Sequence changes in a minibinder against a MOSC domain-containing protein

The target was a MOSC domain-containing protein from Actinomycetes.

Target sequence: MRELFVHPVKGLTAQPLDQVELRPGQGVPHDRTLAFARPDGRYRPGTRTGLPKQEFFALVSDHRLSGLDTHFDVETEVLTARVAGHEVLKADLGTEEGAATATRFFARVLDLPAGVVPVLAREPGRRFTDANVAGDGPMNWVSLVNLASVRDLESRTGTTVDPRRFRANVFVEGLPAWSEVDLMDAEFDLGGVRVRAVHRTKRCAATEVGPGAGRRDLPVVTMLQRTCGHQFMGIYVEVLTAGVLRKGAEVVV

Starting binder, 65 residues: NDDDDDDDFEEEEKEFRKMYKDLQKEIKAYQKGDGNSPDNREMIKLLLRILPIITEQYLEFLKRR

A model of the two together, with the target as the first chain:
């Protein structure tokens, strides 16, 4: 494992991990368990059905959030936001007052009409992953990207591609480029944790927004289609056994 | 050695002034850089929206006195 990430709040800054505890049938702990829902959308407190990504605010879909870095402390439930290295928000999302502070902050940053604020979405046992719309099983899939495949895309196009565009949980090295495709339906060892490759990840316009860019600055989907003949990068895996996945651990296929 | 309640207000004012000045300096830096890049324009817009937010937070702190 080269890099590990969690995304506690959908569409906000990815948070690096040195390690993560995985359990059978579960996604990365705390991954996308929070979201800021659009106030004119369908999310209401108590919604347990999957909603499409357009129902939520995200860095990749909103230029007004460009340059904003966030961190959510899963133990204290404090959300911080920074711009140009300065902390401009600190809010305890576990309290009504802190949640209101955060939603008003984002309303102001998004320049929403007076009195209009995002809805802080949180539902016990739910995740706001893109795969959530496919059911409760897919909601818990772990996203994996093979860095050799990203480097091959760079080589084919002569263009630098930041892997963070793909917003995966796990970035691996040591596999041949595109060999993760051959793992479909197979079990393999991910740093001592047994997993099954269950789905290829089709990429969309969201990957065309670089980290912090706030706009589509690279035509990644077109680059994939023209040079590779497809629009996939990475795979989803289902966790089969309990264990601790550590940065630097090997992938054994 | 007087009551140190004034130290708490002085410290909060100092932090606010520093942040406000630092953000203004960032805006000027982005304006002077290769400033027509779309990324620089969006950062300037974000910073300009942030200034009144932190000002209101500081004013709310003062109202609790």
């Amino acid at each position: 494992m080269r890099e590990l990430f969690v995304h506690p709040v959908k569409g906000l800054t990815a948070q690096p991990l040195d390690q993560v505890e995985l359990r059978p049938g579960q996604g990365v702990p705390h991954d996308r368990t929070l979201a800021f829902a659009r106030p004119d959308g369908r999310y209401r407190p108590g919604t347990r059905t999957g909603l499409p990504k357009q129902e939520f605010f995200a860095l990749v879909s909103d230029h007004r959030l460009s340059g904003l870095d966030t961190h959510f402390d899963v133990e204290t439930e404090v959300l911080t936001a920074r711009v140009a290295g300065h902390e401009v928000l600190k809010a305890d999302l576990g309290t009504e007052e802190g949640a209101a502070t955060a939603t008003r902050f984002f309303a102001r940053v998004l320049d929403l009409p007076a009195g209009v604020v995002p809805v802080l979405a949180r539902e016990p046992g739910r995740r706001f992953t893109d795969a959530n719309v496919a059911g409760d099983g897919p909601m818990n899939w772990v996203s994996l990207v093979n860095l050799a495949s990203v480097r091959d895309l760079e080589s084919r196009t002569g263009t630098t591609v930041d892997p963070r565009r793909f917003r995966a949980n796990v970035f691996v090295e040591g596999l041949p480029a595109w060999s993760e495709v051959d793992l479909m339906d197979a079990e393999f060892d991910l740093g001592g944790v047994r997993v099954r490759a269950v789905h290829r990840t089709k990429r969309c316009a969201a990957t065309e927004v670089g980290p912090g860019a706030g706009r589509r600055d690279l035509p990644v989907v077109t680059m994939l289609q023209r040079t590779c003949g497809h629009q996939f990068m990475g795979i989803y895996v289902e966790v089969l056994t309990a264990g601790v996945l550590r940065k630097g651990a090997e992938v054994v296929v | 050695n007087d009551d140190d309640d004034d130290d708490d207000f002085e410290e909060e004012e100092k932090e606010f002034r520093k942040m406000y000045k630092d953000l203004q300096k960032e805006i000027k830096a982005y304006q002077k850089g290769d400033g027509n890049s779309p990324d620089n324009r969006e950062m300037i817009k974000l910073l300009l929206r942030i200034l009144p937010i932190i000002t209101e937070q500081y004013l709310e702190f003062l109202k609790r006195r």

All structures and outcomes here were computed, with each change judged from a predicted interface rather than measured.

The first round changed I to L at position 54 and E to M at position 56, both in the binder's second helix. Together they were predicted to be neutral, so the starting design remained the parent, the best design so far. I54 had rested against the target's V88, which leucine only grazed. M56 gave up a salt bridge to the target's R108, while the binder's E42 gained a hydrogen bond to target H63. The bridge therefore seemed dispensable.

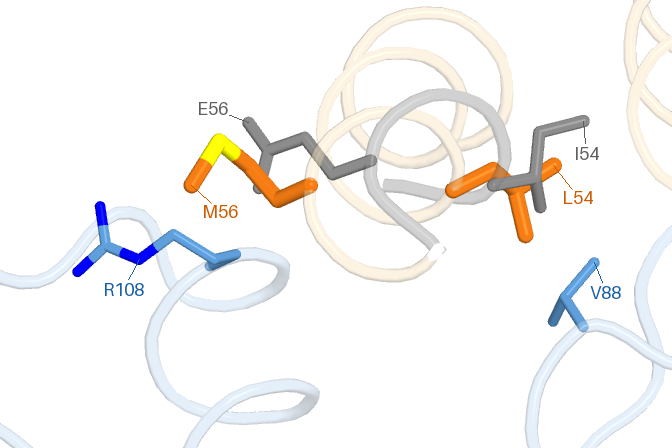
I to L at position 54 and E to M at position 56 beside target V88 and R108, with old side chains gray, new ones orange and target residues blue. These views use one predicted model apiece and draw its polar contacts as dashes; the description keeps to bonds found in a majority of the models.

Round two, R to D at position 49 in the same helix, was predicted to be strongly deleterious. The arginine had lain against the target's R64 and hydrogen-bonded to the backbone of target R64 and V109. With aspartate, the binder could not be placed reliably. A short, acidic side chain probably could not replace arginine's reach and hydrogen-bond donors.

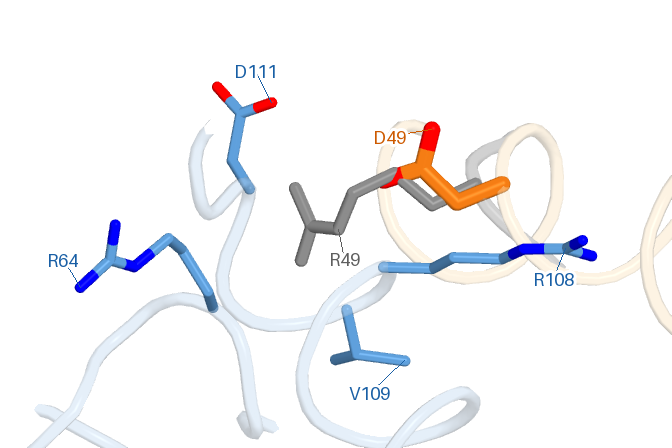
R to D at position 49, with target R64, R108, V109 and D111.

Round three paired L to V at position 47 with E to Y at position 56. The prediction was neutral, and neither was kept. The shorter valine nearly lost touch with the target's V83, and tyrosine found no lasting partner in place of the bridge to target R108. The binder's R49 added contacts with target R108 and D111, which may have offset these losses.

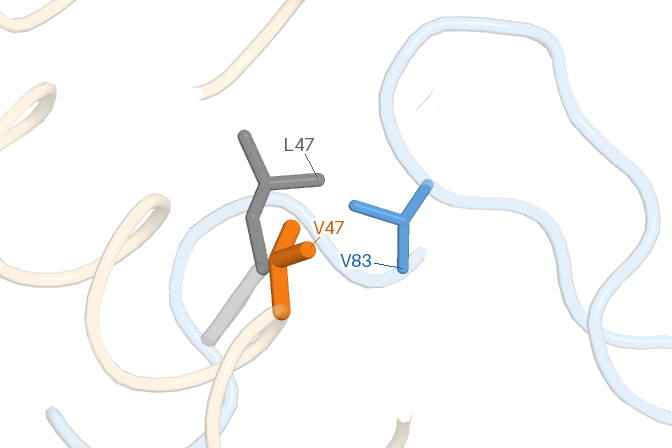
L to V at position 47, with target V83.

Changing D to V at position 39, early in the second helix, was predicted to be neutral in round four. Aspartate had formed a salt bridge with R215 in a target loop, whereas valine merely brushed target A84. The binder's E56 also lost its bridge, so this parent apparently depended little on either charge pair.

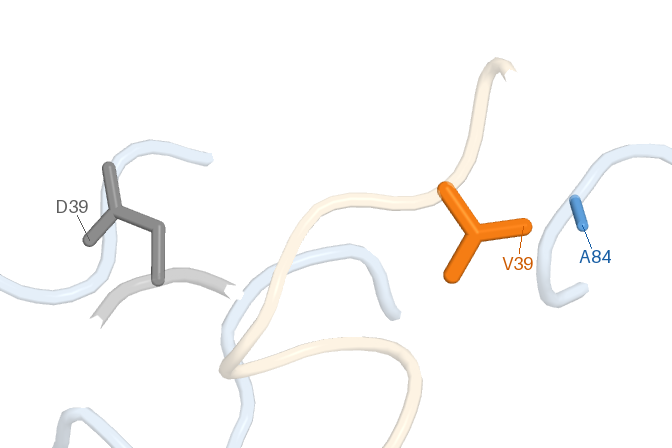
D to V at position 39, with target A84 and the old binder overlaid on the new pose.

In round five, R to F at position 49 was predicted to be deleterious. Arginine's hydrogen bonds to the backbone of target R64 and V109 gave way to a complex too uncertain to interpret. Phenylalanine is large but has no charge or side-chain donors, suggesting that bulk alone was not enough here.

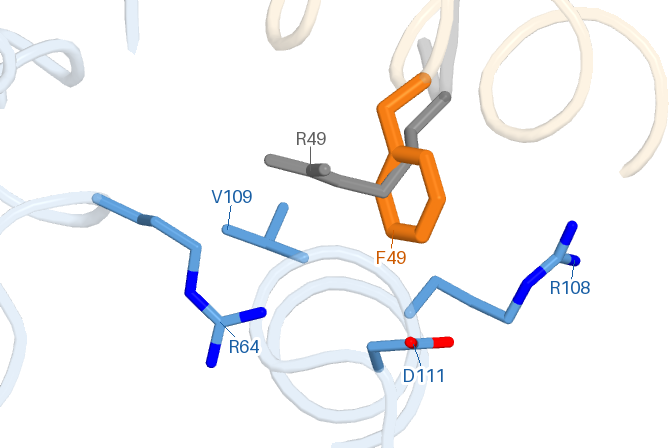
R to F at position 49, with target R64, R108, V109 and D111.

Round six tried I to V at position 54 alone, with a neutral predicted effect. Valine is one carbon smaller but branches in the same way, and it still nestled against V88 on a target strand. The extra carbon seemed to add little.

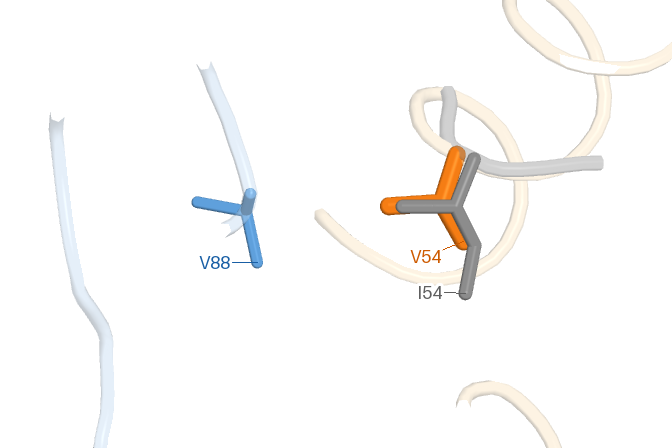
I to V at position 54, with target V88.

For round seven, E to H at position 42 in the second helix was predicted to be neutral. Glutamate had leaned on the target's H63 and S66. Histidine hydrogen-bonded to the backbone of both and touched target R64, but the binder's R49 lost its hold on R64 and its L46 left target L68. The gains and losses may have cancelled.

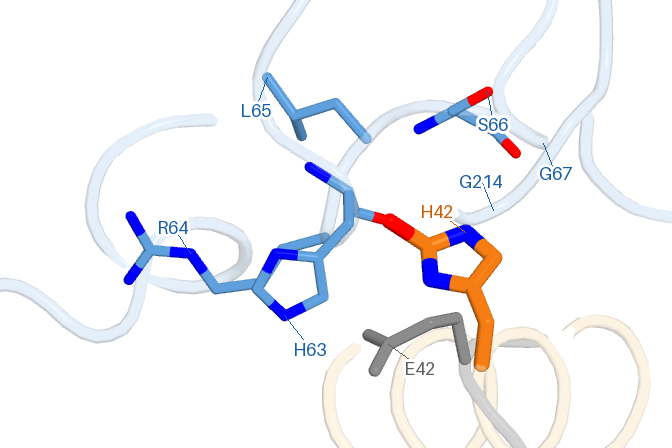
E to H at position 42, with target H63, R64, S66 and neighboring residues.

Round eight changed M to K at position 19, in the first helix, and was predicted to be neutral as well. Methionine had only skimmed the target's E87 and V88, while lysine made a hydrogen bond to the E87 backbone. Such a bond competes with water, which may explain the lack of benefit. The starting design was still the parent.

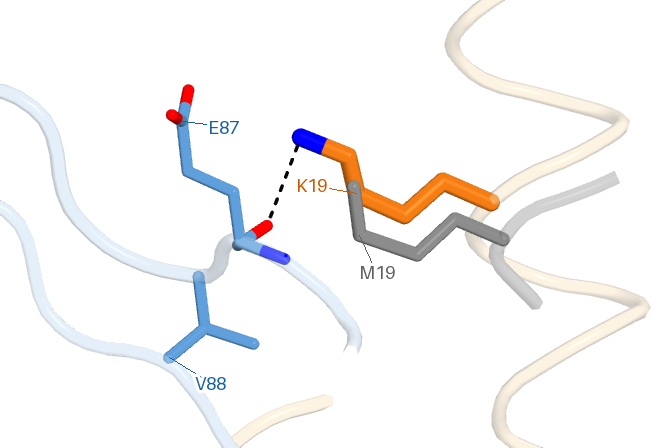
M to K at position 19, with target E87 and V88.

In round nine, L to M at position 46 was predicted to be strongly beneficial, and this design became the parent. From the middle of the second helix, leucine had contacted the target's G67, L68 and V83. Methionine kept L68 and reached target R64 and V109 instead of the other two. Its longer, unbranched side chain plausibly fitted this largely hydrophobic patch better.

The whole binder also shifted. Its K18 and M19 settled against the target's H86, and its D22 hydrogen-bonded to that histidine. Meanwhile binder L23 left H86, E26 left target A84, and D39 lost its bridge to target R215. The benefit may have come from this new seating as much as from methionine's own contacts.

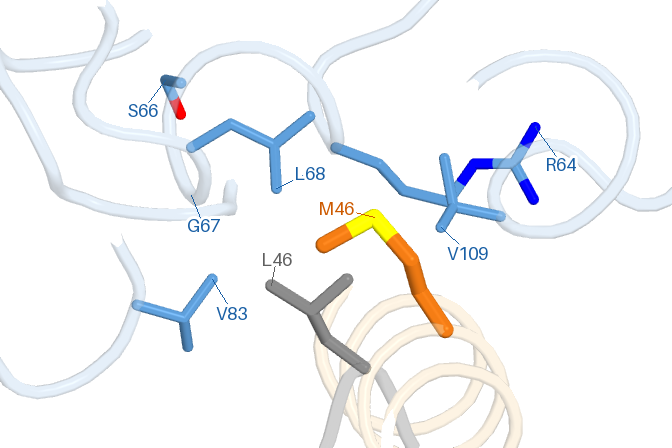
L to M at position 46, with target R64, G67, L68, V83 and V109.

Round ten made the change E to D at position 42, which was predicted to be deleterious. In the new parent, E42 lay along the target's R64 and formed a salt bridge with it. Aspartate touched target H63 instead, and hydrogen bonds from binder Y30 to target A213 and from binder D39 to H63 disappeared. The charge was the same, so the shorter reach was the likely problem.

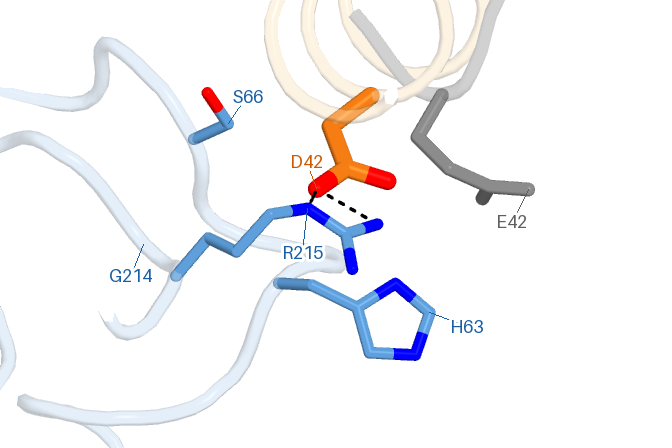
D in place of E at position 42, with target H63, S66, G214 and R215 and the old binder overlaid on the new pose.

R to Y at position 49, in round eleven, was predicted to be strongly deleterious. The parent's arginine, although near the like-charged target R64, formed a salt bridge with target D111 and hydrogen-bonded to the backbone of target R108 and V109. Tyrosine kept backbone bonds to both but could not make the bridge. The binder moved, and its K18, M19 and D22 came off target H86. Together with the aspartate and phenylalanine results, this suggested that the site favored length combined with positive charge.

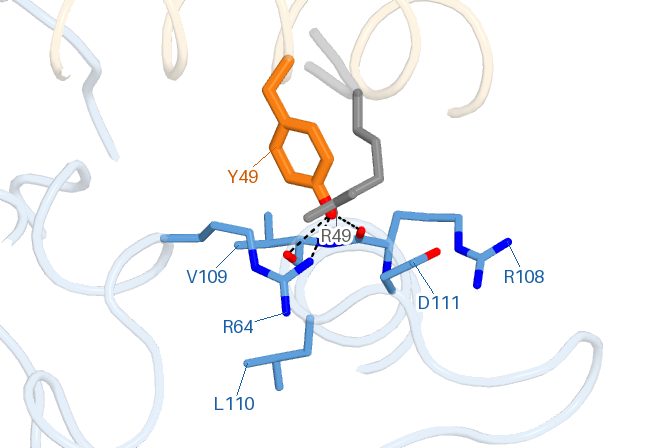
R to Y at position 49, with target R64, R108, V109, L110 and D111.

Round twelve changed M to Q at position 43, and the predicted effect was deleterious. Methionine had fitted against the target's R64, G67 and G214, whereas glutamine turned to hydrogen-bond with target S66. The bonds from binder Y30 to target A213 and from binder D39 to target H63 were lost again. Glycines leave backbone exposed for close packing, and a flexible nonpolar side chain probably suited that surface better than an amide.

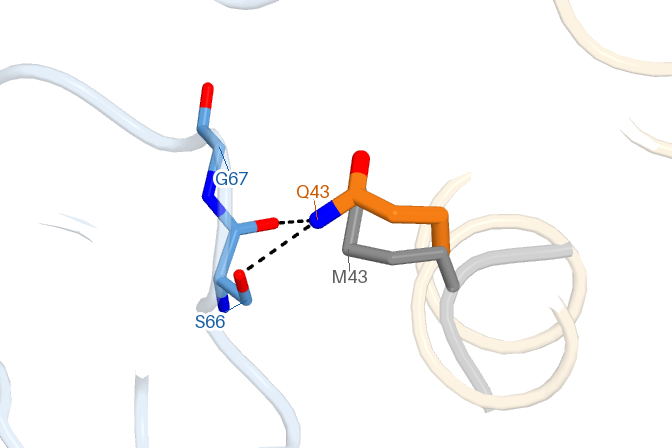
M to Q at position 43, with target S66 and G67 and the old binder overlaid on the new pose.

A change of K to A at position 18 was predicted to be neutral in round thirteen and was not kept. Lysine had rested on the target's H86, and alanine scarcely reached it. That contact seemed to contribute little, perhaps because the binder's M19 and D22 also engaged the histidine.

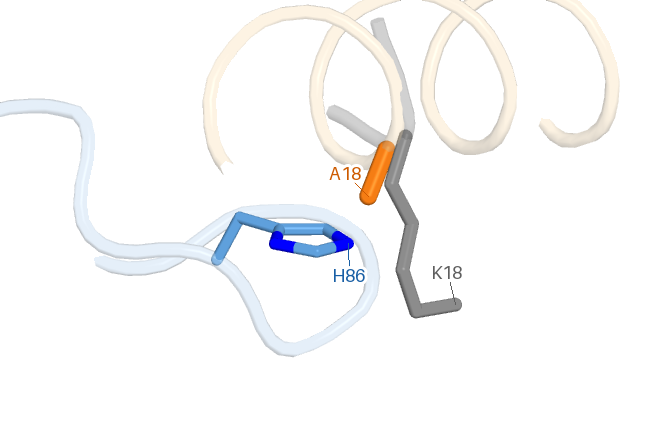
K to A at position 18, with target H86.

In round fourteen, E to Y at position 42 was predicted to be strongly deleterious. The salt bridge to target R64 vanished, and the ring lay against target H63, G214 and R215. The binder shifted, losing among other contacts the bond from its Y30 to target A213. Histidine had been tolerated here before M46 arrived, so the preference for glutamate may have been particular to the newer pose.

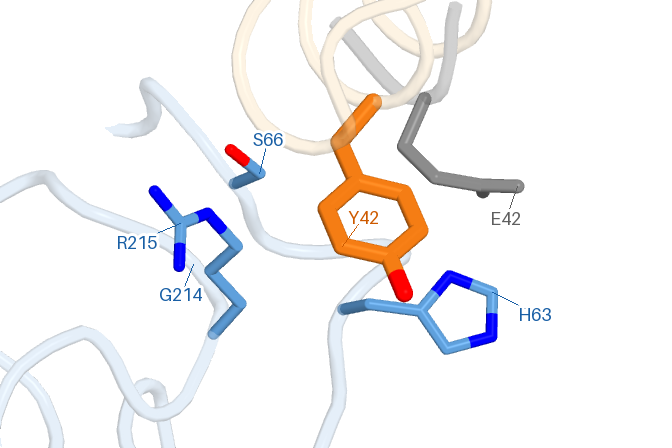
E to Y at position 42, with target H63, S66, G214 and R215 and the old binder overlaid on the new pose.

Round fifteen combined M to A at position 19 with L to I at position 23, both in the first helix. The pair was predicted to be beneficial and was carried forward into a new parent. Alanine still touched the target's H86, as methionine had. Leucine had grazed target V83, and isoleucine lightly touched target A84 and V88 as well. These small differences did not clearly explain the gain, and neither change was tested alone.

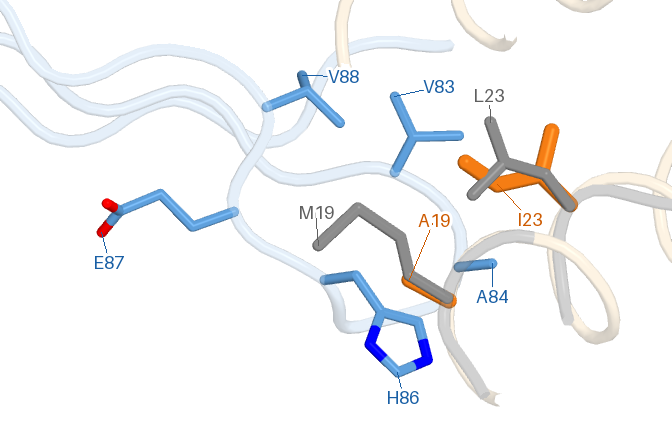
M to A at position 19 and L to I at position 23, with target V83, A84, H86, E87 and V88.

Round sixteen joined K to A at position 18 with I to V at position 50, a combination predicted to be neutral and not retained. Alanine again withdrew from the target's H86. I50 had spanned target V88 and V109, while valine reached only V88. The binder's R49 now lay against V109 and its I23 against target V83, possibly compensating.

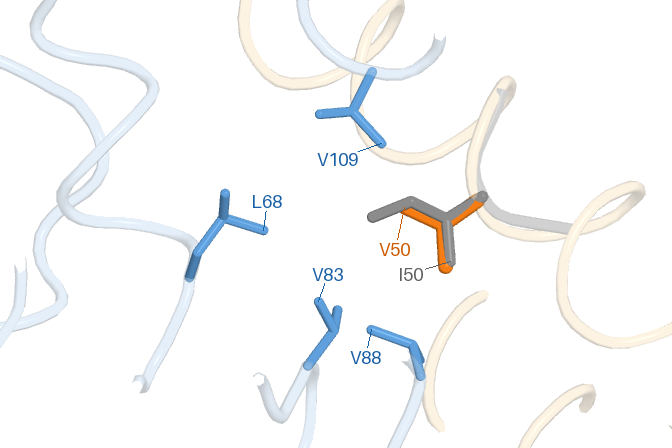
I to V at position 50, with target L68, V83, V88 and V109.

The best design overall came from round fifteen and carried A19, I23 and M46. It was predicted to be far better than the start, with a confidently modelled interface.

Final sequence: NDDDDDDDFEEEEKEFRKAYKDIQKEIKAYQKGDGNSPDNREMIKMLLRILPIITEQYLEFLKRR

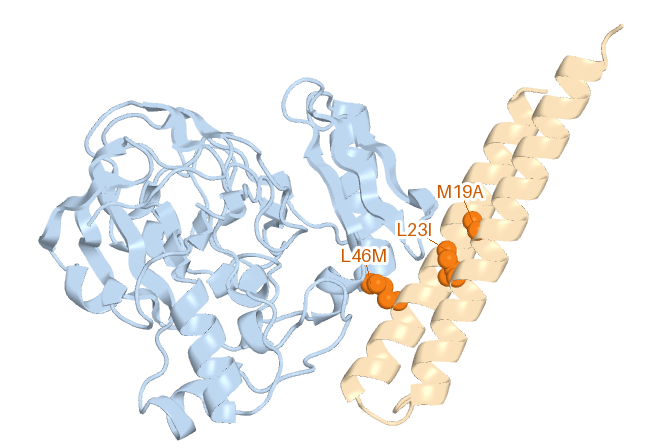
The whole final complex, with the target pale blue, the binder pale orange and the side chains changed from the start (A19, I23 and M46) as orange spheres.

For this target, the predictions favored a binder anchored by its second helix. They favored methionine at binder position 46, reaching target R64, L68 and V109, and methionine at 43, against target G67 and G214. Beside these, they favored glutamate at binder position 42 for target R64, and arginine at 49 for target D111 and the backbone of R108 and V109. Nonpolar binder residues at 50, 53 and 54 covered the target's V88, F105 and V109, with valine tolerated at 50 and 54. On the first helix, A19 with I23 was preferred, while the binder's D22 and Y30 hydrogen-bonded to target H86 and A213.

Binder position 18 was permissive, as were 39 and 56 in the starting pose, and extra hydrogen bonds alone brought no predicted gain. The predictions argued against acidic or aromatic residues at binder position 49 and, with M46 in place, against glutamine at 43 and either a shorter acid or a bulky tyrosine at 42.